# Shaping a nanobody against a DUF6894 domain

The nanobody covers a helical face of a DUF6894 domain-containing protein from Sphingomonadaceae, along with neighbouring strands and loops. This surface mixes hydrophobic side chains with charged and polar ones.

Target sequence: MPRYYFHVEDGQSYTDLQGTELDDLQAARRQAVRFAGSLLADQPEQFWGAGEWTMNVADEEGRTLFTLSFHASGPAEESKVGDTAHSR

Starting nanobody: QVQLVESGGGLVQAGGSLRLSCAASGSISYYVERGWYRQAPGKQRELVAAIRQSGKTNYADSVKGRFTLSRDNAKNTVYLQMNSLKPEDTAVYYCNVDTPGEYWGQGTQVTVSS

Co-folded model of the target and the binder:
Amino acid sequence: MPRYYFHVEDGQSYTDLQGTELDDLQAARRQAVRFAGSLLADQPEQFWGAGEWTMNVADEEGRTLFTLSFHASGPAEESKVGDTAHSR
Amino acid sequence: QVQLVESGGGLVQAGGSLRLSCAASGSISYYVERGWYRQAPGKQRELVAAIRQSGKTNYADSVKGRFTLSRDNAKNTVYLQMNSLKPEDTAVYYCNVDTPGEYWGQGTQVTVSS
Repeated sequence: MPRYYFHVEDGQSYTDLQGTELDDLQAARRQAVRFAGSLLADQPEQFWGAGEWTMNVADEEGRTLFTLSFHASGPAEESKVGDTAHSR
Repeated sequence: QVQLVESGGGLVQAGGSLRLSCAASGSISYYVERGWYRQAPGKQRELVAAIRQSGKTNYADSVKGRFTLSRDNAKNTVYLQMNSLKPEDTAVYYCNVDTPGEYWGQGTQVTVSS
């Protein structure tokens, strides 16, 4: 079975040295989304502190197969000051 | 591959205590959850205690106040302190790590006699 490596950047670098044997690329895609979703859900406030969260999925040769990115985009928003209306 | 090694199980009298350890070989620098499950003969495996990457813990109702899960990230190890043990706590206890791959230990027997 192919081995896939799931590297995470969330303000710190987490390098996957072990890897995981999965059936194919589609299995790797499903696991990447599951893993990313679980980590983001655990500490949603940490996402806002780092500003961007990425997962780079690589093969045994270290070649990037795909990257997941989670980030907030839009107009530069500031903390509420006075009676400013909510956006979202 | 990550290998999980449980230790600390054994035979103990009701009311006694045990401390389980689960050391991971290899690098587990980022995980969804780590913890302990147990399975008594003829029953389904059940969650005992788990800790998330954030440090948030979750305990089965049957063990709250008696069991404490802790971790030592430098040693890549989680611990389960089991106090006020009861005969119904008798089971095989399994260490588990949820990462992109899910890993299980071989299990350690805990037997609580009356």

Numbering runs sequentially along each chain and follows no antibody scheme. All structures and binding changes here are computed from modelled interfaces, and none is measured.

At the start, the binder's CDR1 loop lies against the target's Val8, Tyr14, Phe35, Ser38 and Leu39. CDR2 meets Asp42 and Gln43, while CDR3 reaches Phe6, Gln31, Arg34 and Phe35. Each mutant is built on the running best and compared with it, beginning with the starting design.

## 1. Arg52Asp

The binder's Arg52, in CDR2, rests against the target's Asp42. The predicted consequence of Arg52Asp for complex formation is a large loss. The mutant has no reliably modelled position on the target, perhaps because the new carboxylate repels that of Asp42. The starting design stays.

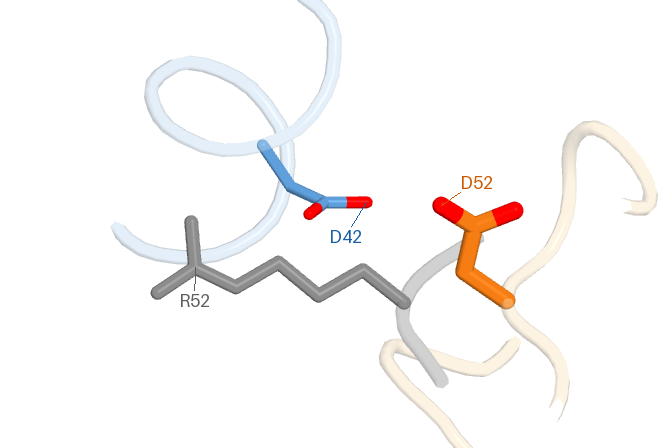
Arg52Asp beside the target's Asp42, with the old side chain gray, the new one orange and target residues blue. In every panel, a dashed line is a polar contact in that particular model; the description keeps to bonds found in a majority of the models.

## 2. Arg52Lys and Pro100Ala

Arg52 is edited together with CDR3's Pro100, which touches the target's Phe6 and Phe35 and hydrogen-bonds through its backbone to Gln31. The binder with both edits is predicted to outbind the running best, and replaces it. Lysine keeps a positive charge by Asp42, and alanine retains proline's contacts. Unchanged contacts do not explain the gain, and neither edit can be credited alone.

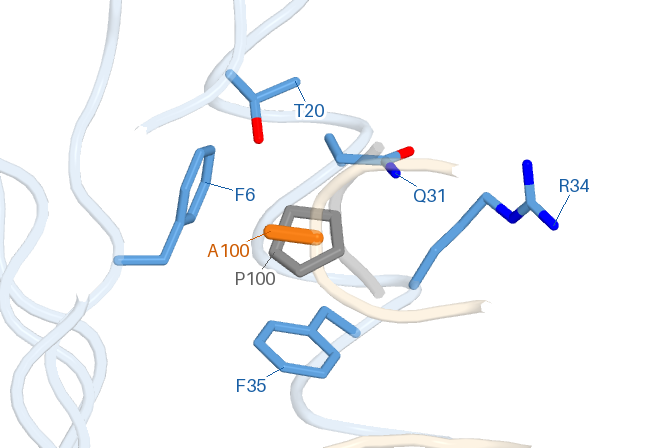
Pro100Ala among the target's Phe6, Gln31, Arg34 and Phe35.

## 3. Ser54Tyr

CDR2's Ser54 hydrogen-bonds to the target's Asp42 through both backbone and side chain, and touches Gln43. For the Ser54Tyr mutant, the modelled interface binds far worse, so the edit is dropped. Tyrosine still touches Gln43, but the bonds to Asp42 vanish, as does one from the binder's neighbouring Gln53. This close approach probably requires a small side chain.

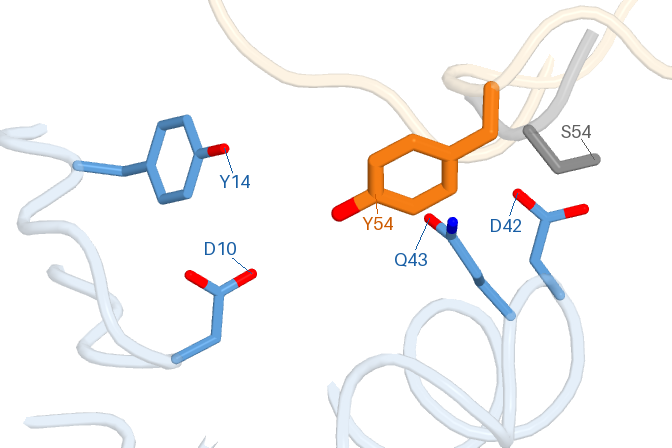
Ser54Tyr near the target's Asp42 and Gln43.

## 4. Tyr30Leu

CDR1's Tyr30 lies against the target's Val8, Tyr14 and Leu39 and hydrogen-bonds to Asp10. Tyr30Leu makes the nanobody a far better predicted binder and becomes the running best. Leucine gives up the hydrogen bond, keeps the nonpolar contacts and also reaches Phe35. Its branched side chain probably fits this hydrophobic patch better than a flat ring with a polar tip.

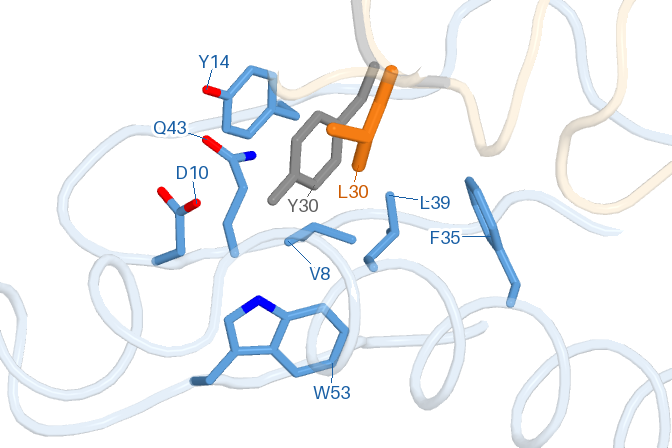
Tyr30Leu among the target's Val8, Asp10, Tyr14, Phe35 and Leu39.

## 5. Gln53Leu

Gln53 in CDR2 bonds to the target's Asp42 through its backbone. The computed effect of Gln53Leu on complex formation is negligible, and the running best stands. The bond survives, as it needs no particular side chain. The binder's Leu30 loses touch with Phe35 and Leu39, at no evident net cost.

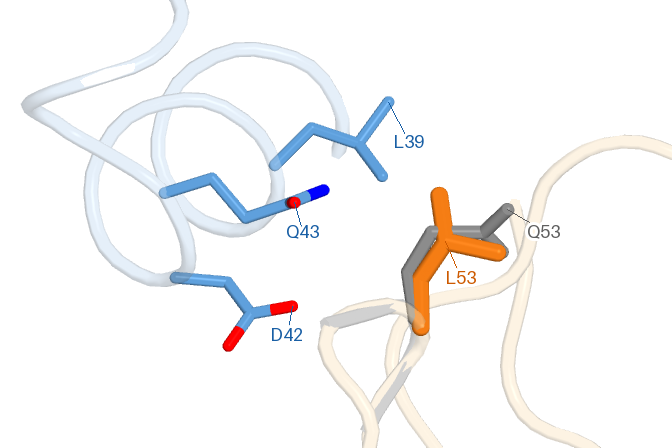
Gln53Leu near the target's Leu39, Asp42 and Gln43.

## 6. Ser29Phe and Leu30Thr

In CDR1, Ser29 only grazes the target's Tyr14 and Thr15, while Leu30 occupies the hydrophobic patch. The double mutant is predicted to fall far short of the running best and is discarded. Phe29 settles against Tyr14, but Thr30 keeps only Phe35 and Leu39. Losing hold of Val8 and Tyr14 from position 30 is a plausible cause, though the edits are not separated.

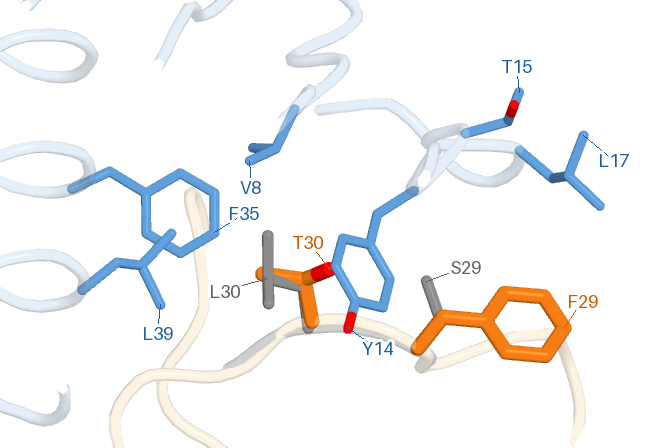
Ser29Phe and Leu30Thr with the target's Val8, Tyr14, Phe35 and Leu39.

## 7. Lys56Arg

CDR2's Lys56 hydrogen-bonds to the backbone of the target's Asp42. With Lys56Arg, the modelled interface binds about as well as before, so lysine stays. Arginine keeps the bond and adds a salt bridge to Asp42. The ion pair may gain little over the interactions with water that it replaces.

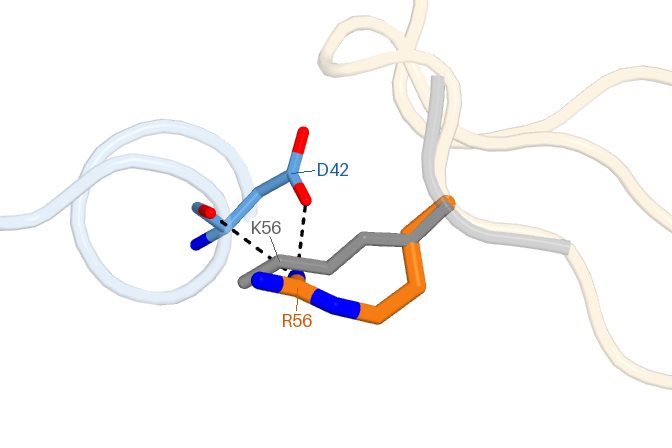
Lys56Arg beside the target's Asp42.

## 8. Val32Gln

CDR1's Val32 sits against Phe35 and Ser38 on the target's helix. Val32Gln makes the nanobody a much poorer predicted binder and is rejected. Glutamine keeps both contacts and hydrogen-bonds to Ser38, but the binder's Asp98 and Thr99 lose their bonds to the target's Arg34. A long polar side chain probably suits Phe35 poorly and disturbs CDR3.

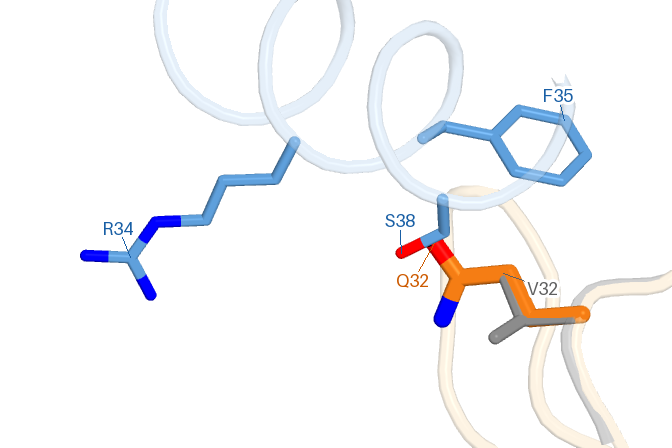
Val32Gln near the target's Arg34, Phe35 and Ser38.

## 9. Leu30Tyr and Asp98Glu

Leu30 contacts the hydrophobic patch, and CDR3's Asp98 forms a salt bridge with the target's Arg34. The predicted result of editing both is a loss, so neither edit is kept. Tyr30 regains the bond to Asp10 but misses Phe35. Glu98 makes no stable contact, and the binder's Thr99 releases Arg34 and Phe35. Given mutant 4, the tyrosine alone could account for the decline.

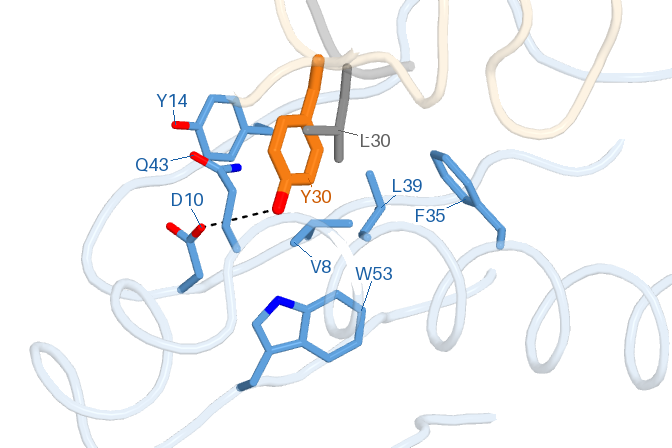
Leu30Tyr among the target's Val8, Asp10, Tyr14, Phe35 and Leu39.

## 10. Leu30Lys and Asp98His

The same hydrophobic contact and salt bridge are edited here. This mutant is predicted to underperform the running best and is set aside. Lys30 pairs with the target's Asp10, bonds to Gln43 and touches Tyr14 and Leu39, but leaves Val8 and Phe35. His98 finds no lasting partner, and Thr99 loses its bond to Arg34. The new polar contacts apparently fail to offset these combined losses.

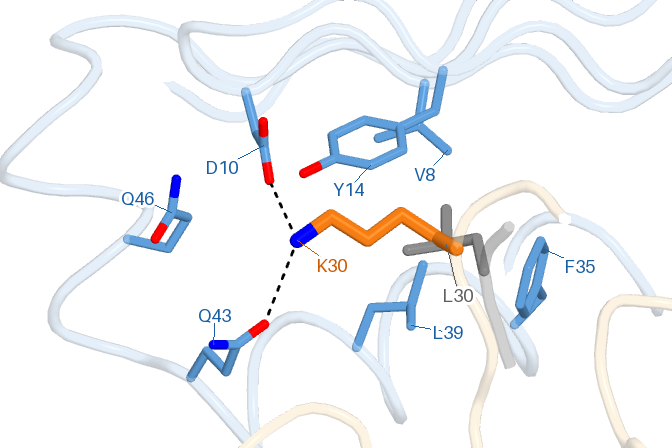
Leu30Lys with the target's Val8, Asp10, Tyr14, Phe35, Leu39 and Gln43.

## 11. Tyr31Phe and Ser54Ile

CDR1's Tyr31 brushes the target's Phe35 and Leu39, while Ser54 bonds to Asp42. For this mutant, the computed interface binds far worse, and both edits are dropped. Phe31 merely brushes Leu39. Ile54 touches Gln43, but positions 53 and 54 lose their bonds to Asp42, although the binder's Lys52 gains a salt bridge there. The resemblance to mutant 3 points toward the loss of serine.

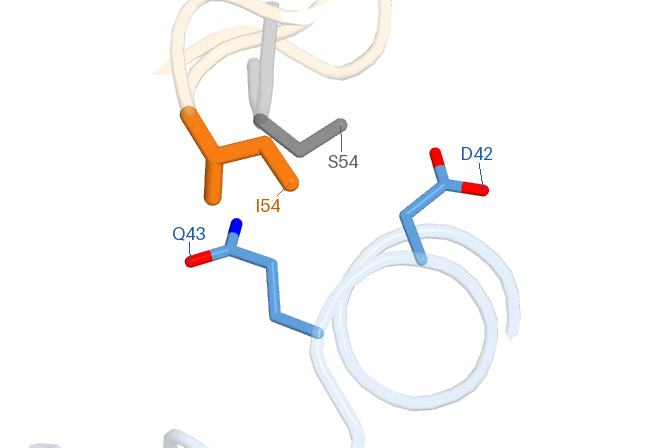
Ser54Ile beside the target's Asp42 and Gln43.

## 12. Asp98Ile

Here only the binder's Asp98, partner of the target's Arg34, changes. Asp98Ile yields a roughly equivalent predicted binder and is not adopted. Isoleucine has no persistent target contact, and Thr99's backbone bond to Arg34 disappears. The salt bridge therefore seems to contribute little net binding in the model.

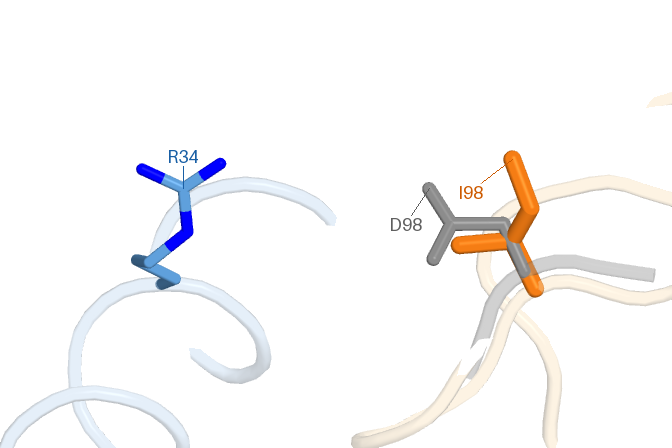
Asp98Ile near the target's Arg34.

## 13. Val32Ile

The binder's Val32 contacts the target's Phe35 and Ser38. The predicted consequence of Val32Ile is a gain, making this mutant the running best. Isoleucine keeps both contacts, and CDR3's Tyr103 gains a hydrogen bond to the target's Thr20. The extra carbon probably fills the space against the helix more fully, without glutamine's polarity.

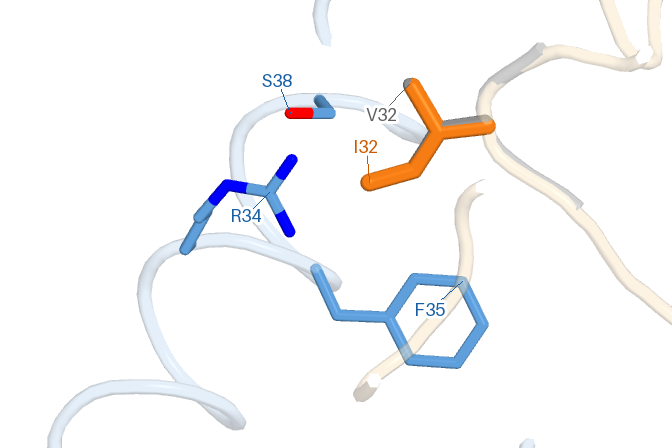
Val32Ile near the target's Arg34, Phe35 and Ser38.

## 14. Asp98Trp

In the running best, Asp98 still pairs with the target's Arg34. The binder with Asp98Trp is predicted to bind less well, so aspartate remains. Tryptophan leans on Arg34 and the binder's Tyr103 bonds to the backbone of Gly19, but Ala100 loses the target's Phe35. Since isoleucine is tolerated, bulk that displaces CDR3 is a likelier cause than lost charge.

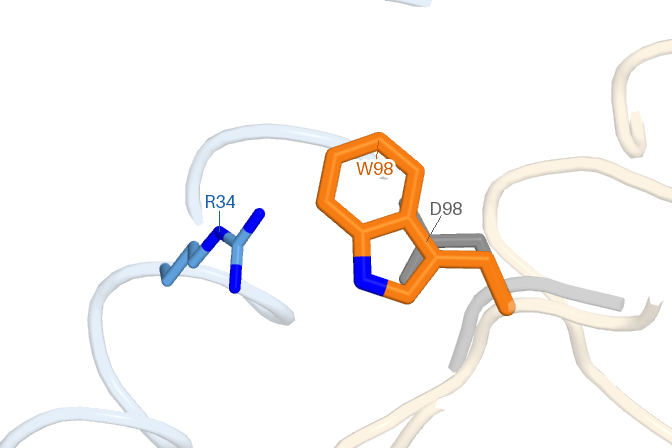
Asp98Trp beside the target's Arg34.

## 15. Leu30Val and Asp98Trp

Leu30 touches the target's Val8, Tyr14, Phe35 and Leu39, and Asp98 pairs with Arg34. With both edits, the modelled interface binds worse, and the running best holds. Valine keeps leucine's partners, while tryptophan has no steady one. The binder's Gln53 reaches Leu39, and Ala100 trades Phe35 for Thr20. Tryptophan alone gives a similar decline, leaving valine's effect uncertain.

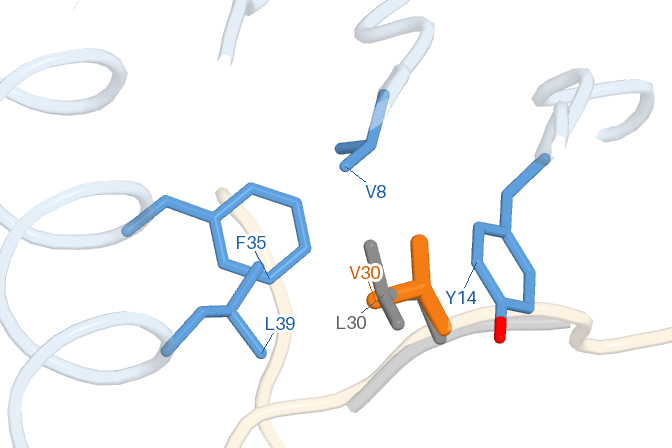
Leu30Val among the target's Val8, Tyr14, Phe35 and Leu39.

## 16. Ser54Asn and Asp98Leu

The binder's Ser54 and Asp98 engage the target's Asp42 and Arg34, respectively. These edits make a far poorer predicted binder and are discarded. Asn54 touches Gln43 and bonds to Asp42's backbone in place of serine's bonds. Lys56 loses its bond to Asp42, Lys52 gains a salt bridge there, and Leu98 scarcely reaches Arg34. Earlier mutants suggest position 54 as the main cause, although it is not isolated here.

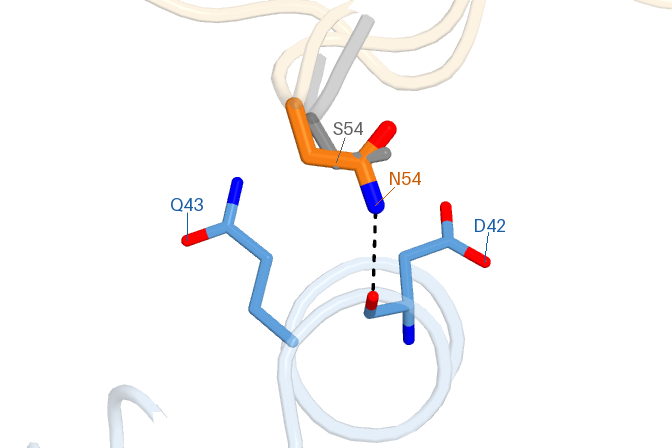
Ser54Asn beside the target's Asp42 and Gln43.

## 17. Ser27Asp

CDR1's Ser27 lightly touches the target's Leu17 and Gln18. Ser27Asp makes essentially no predicted difference to complex formation and is not kept. Aspartate is equally peripheral, which probably explains the tolerance. The binder's Tyr103 loses its bond to Thr20 without apparent penalty.

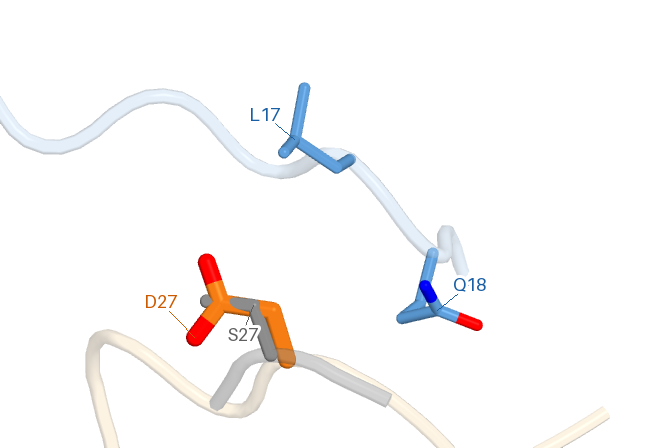
Ser27Asp near the target's Leu17 and Gln18.

## What this target wants from a binder

The best design is mutant 13, carrying Tyr30Leu, Val32Ile, Arg52Lys and Pro100Ala. Its interface is confidently modelled, and it is predicted to bind far better than the start.

Final nanobody: QVQLVESGGGLVQAGGSLRLSCAASGSISLYIERGWYRQAPGKQRELVAAIKQSGKTNYADSVKGRFTLSRDNAKNTVYLQMNSLKPEDTAVYYCNVDTAGEYWGQGTQVTVSS

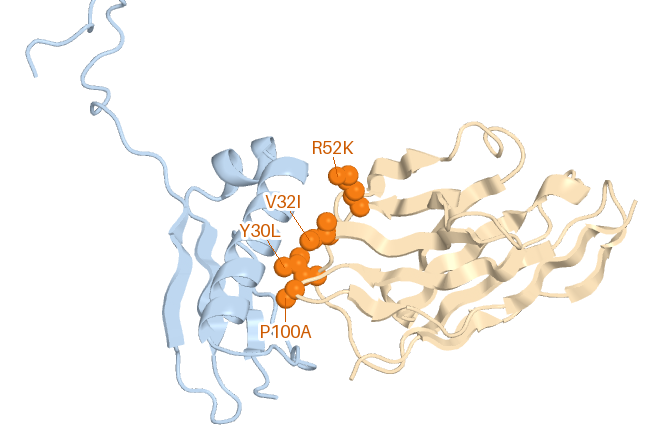
The final complex, with the target pale blue, the binder pale orange and side chains that differ from the start as orange spheres.

The predictions favor branched hydrophobic side chains in CDR1: leucine at binder position 30, against the target's Val8, Tyr14, Phe35 and Leu39, and isoleucine at 32, against Phe35 and Ser38. Around the target's Asp42, they favor a small serine at 54 and a positive charge at 52. In CDR3, alanine at 100 keeps contact with Phe6 and Phe35, though its benefit is inseparable from that of Lys52. Aspartate at 98 pairs with Arg34, but isoleucine is predicted to serve about as well. Positions 27, 53 and 56 tolerate the edits tried.

The predictions argue against an acid at 52, larger residues at 54, tryptophan at 98 and polar side chains at 30 or 32. On this surface, they favor a close hydrophobic fit and preserved hydrogen bonds from Ser54 over added polar contacts.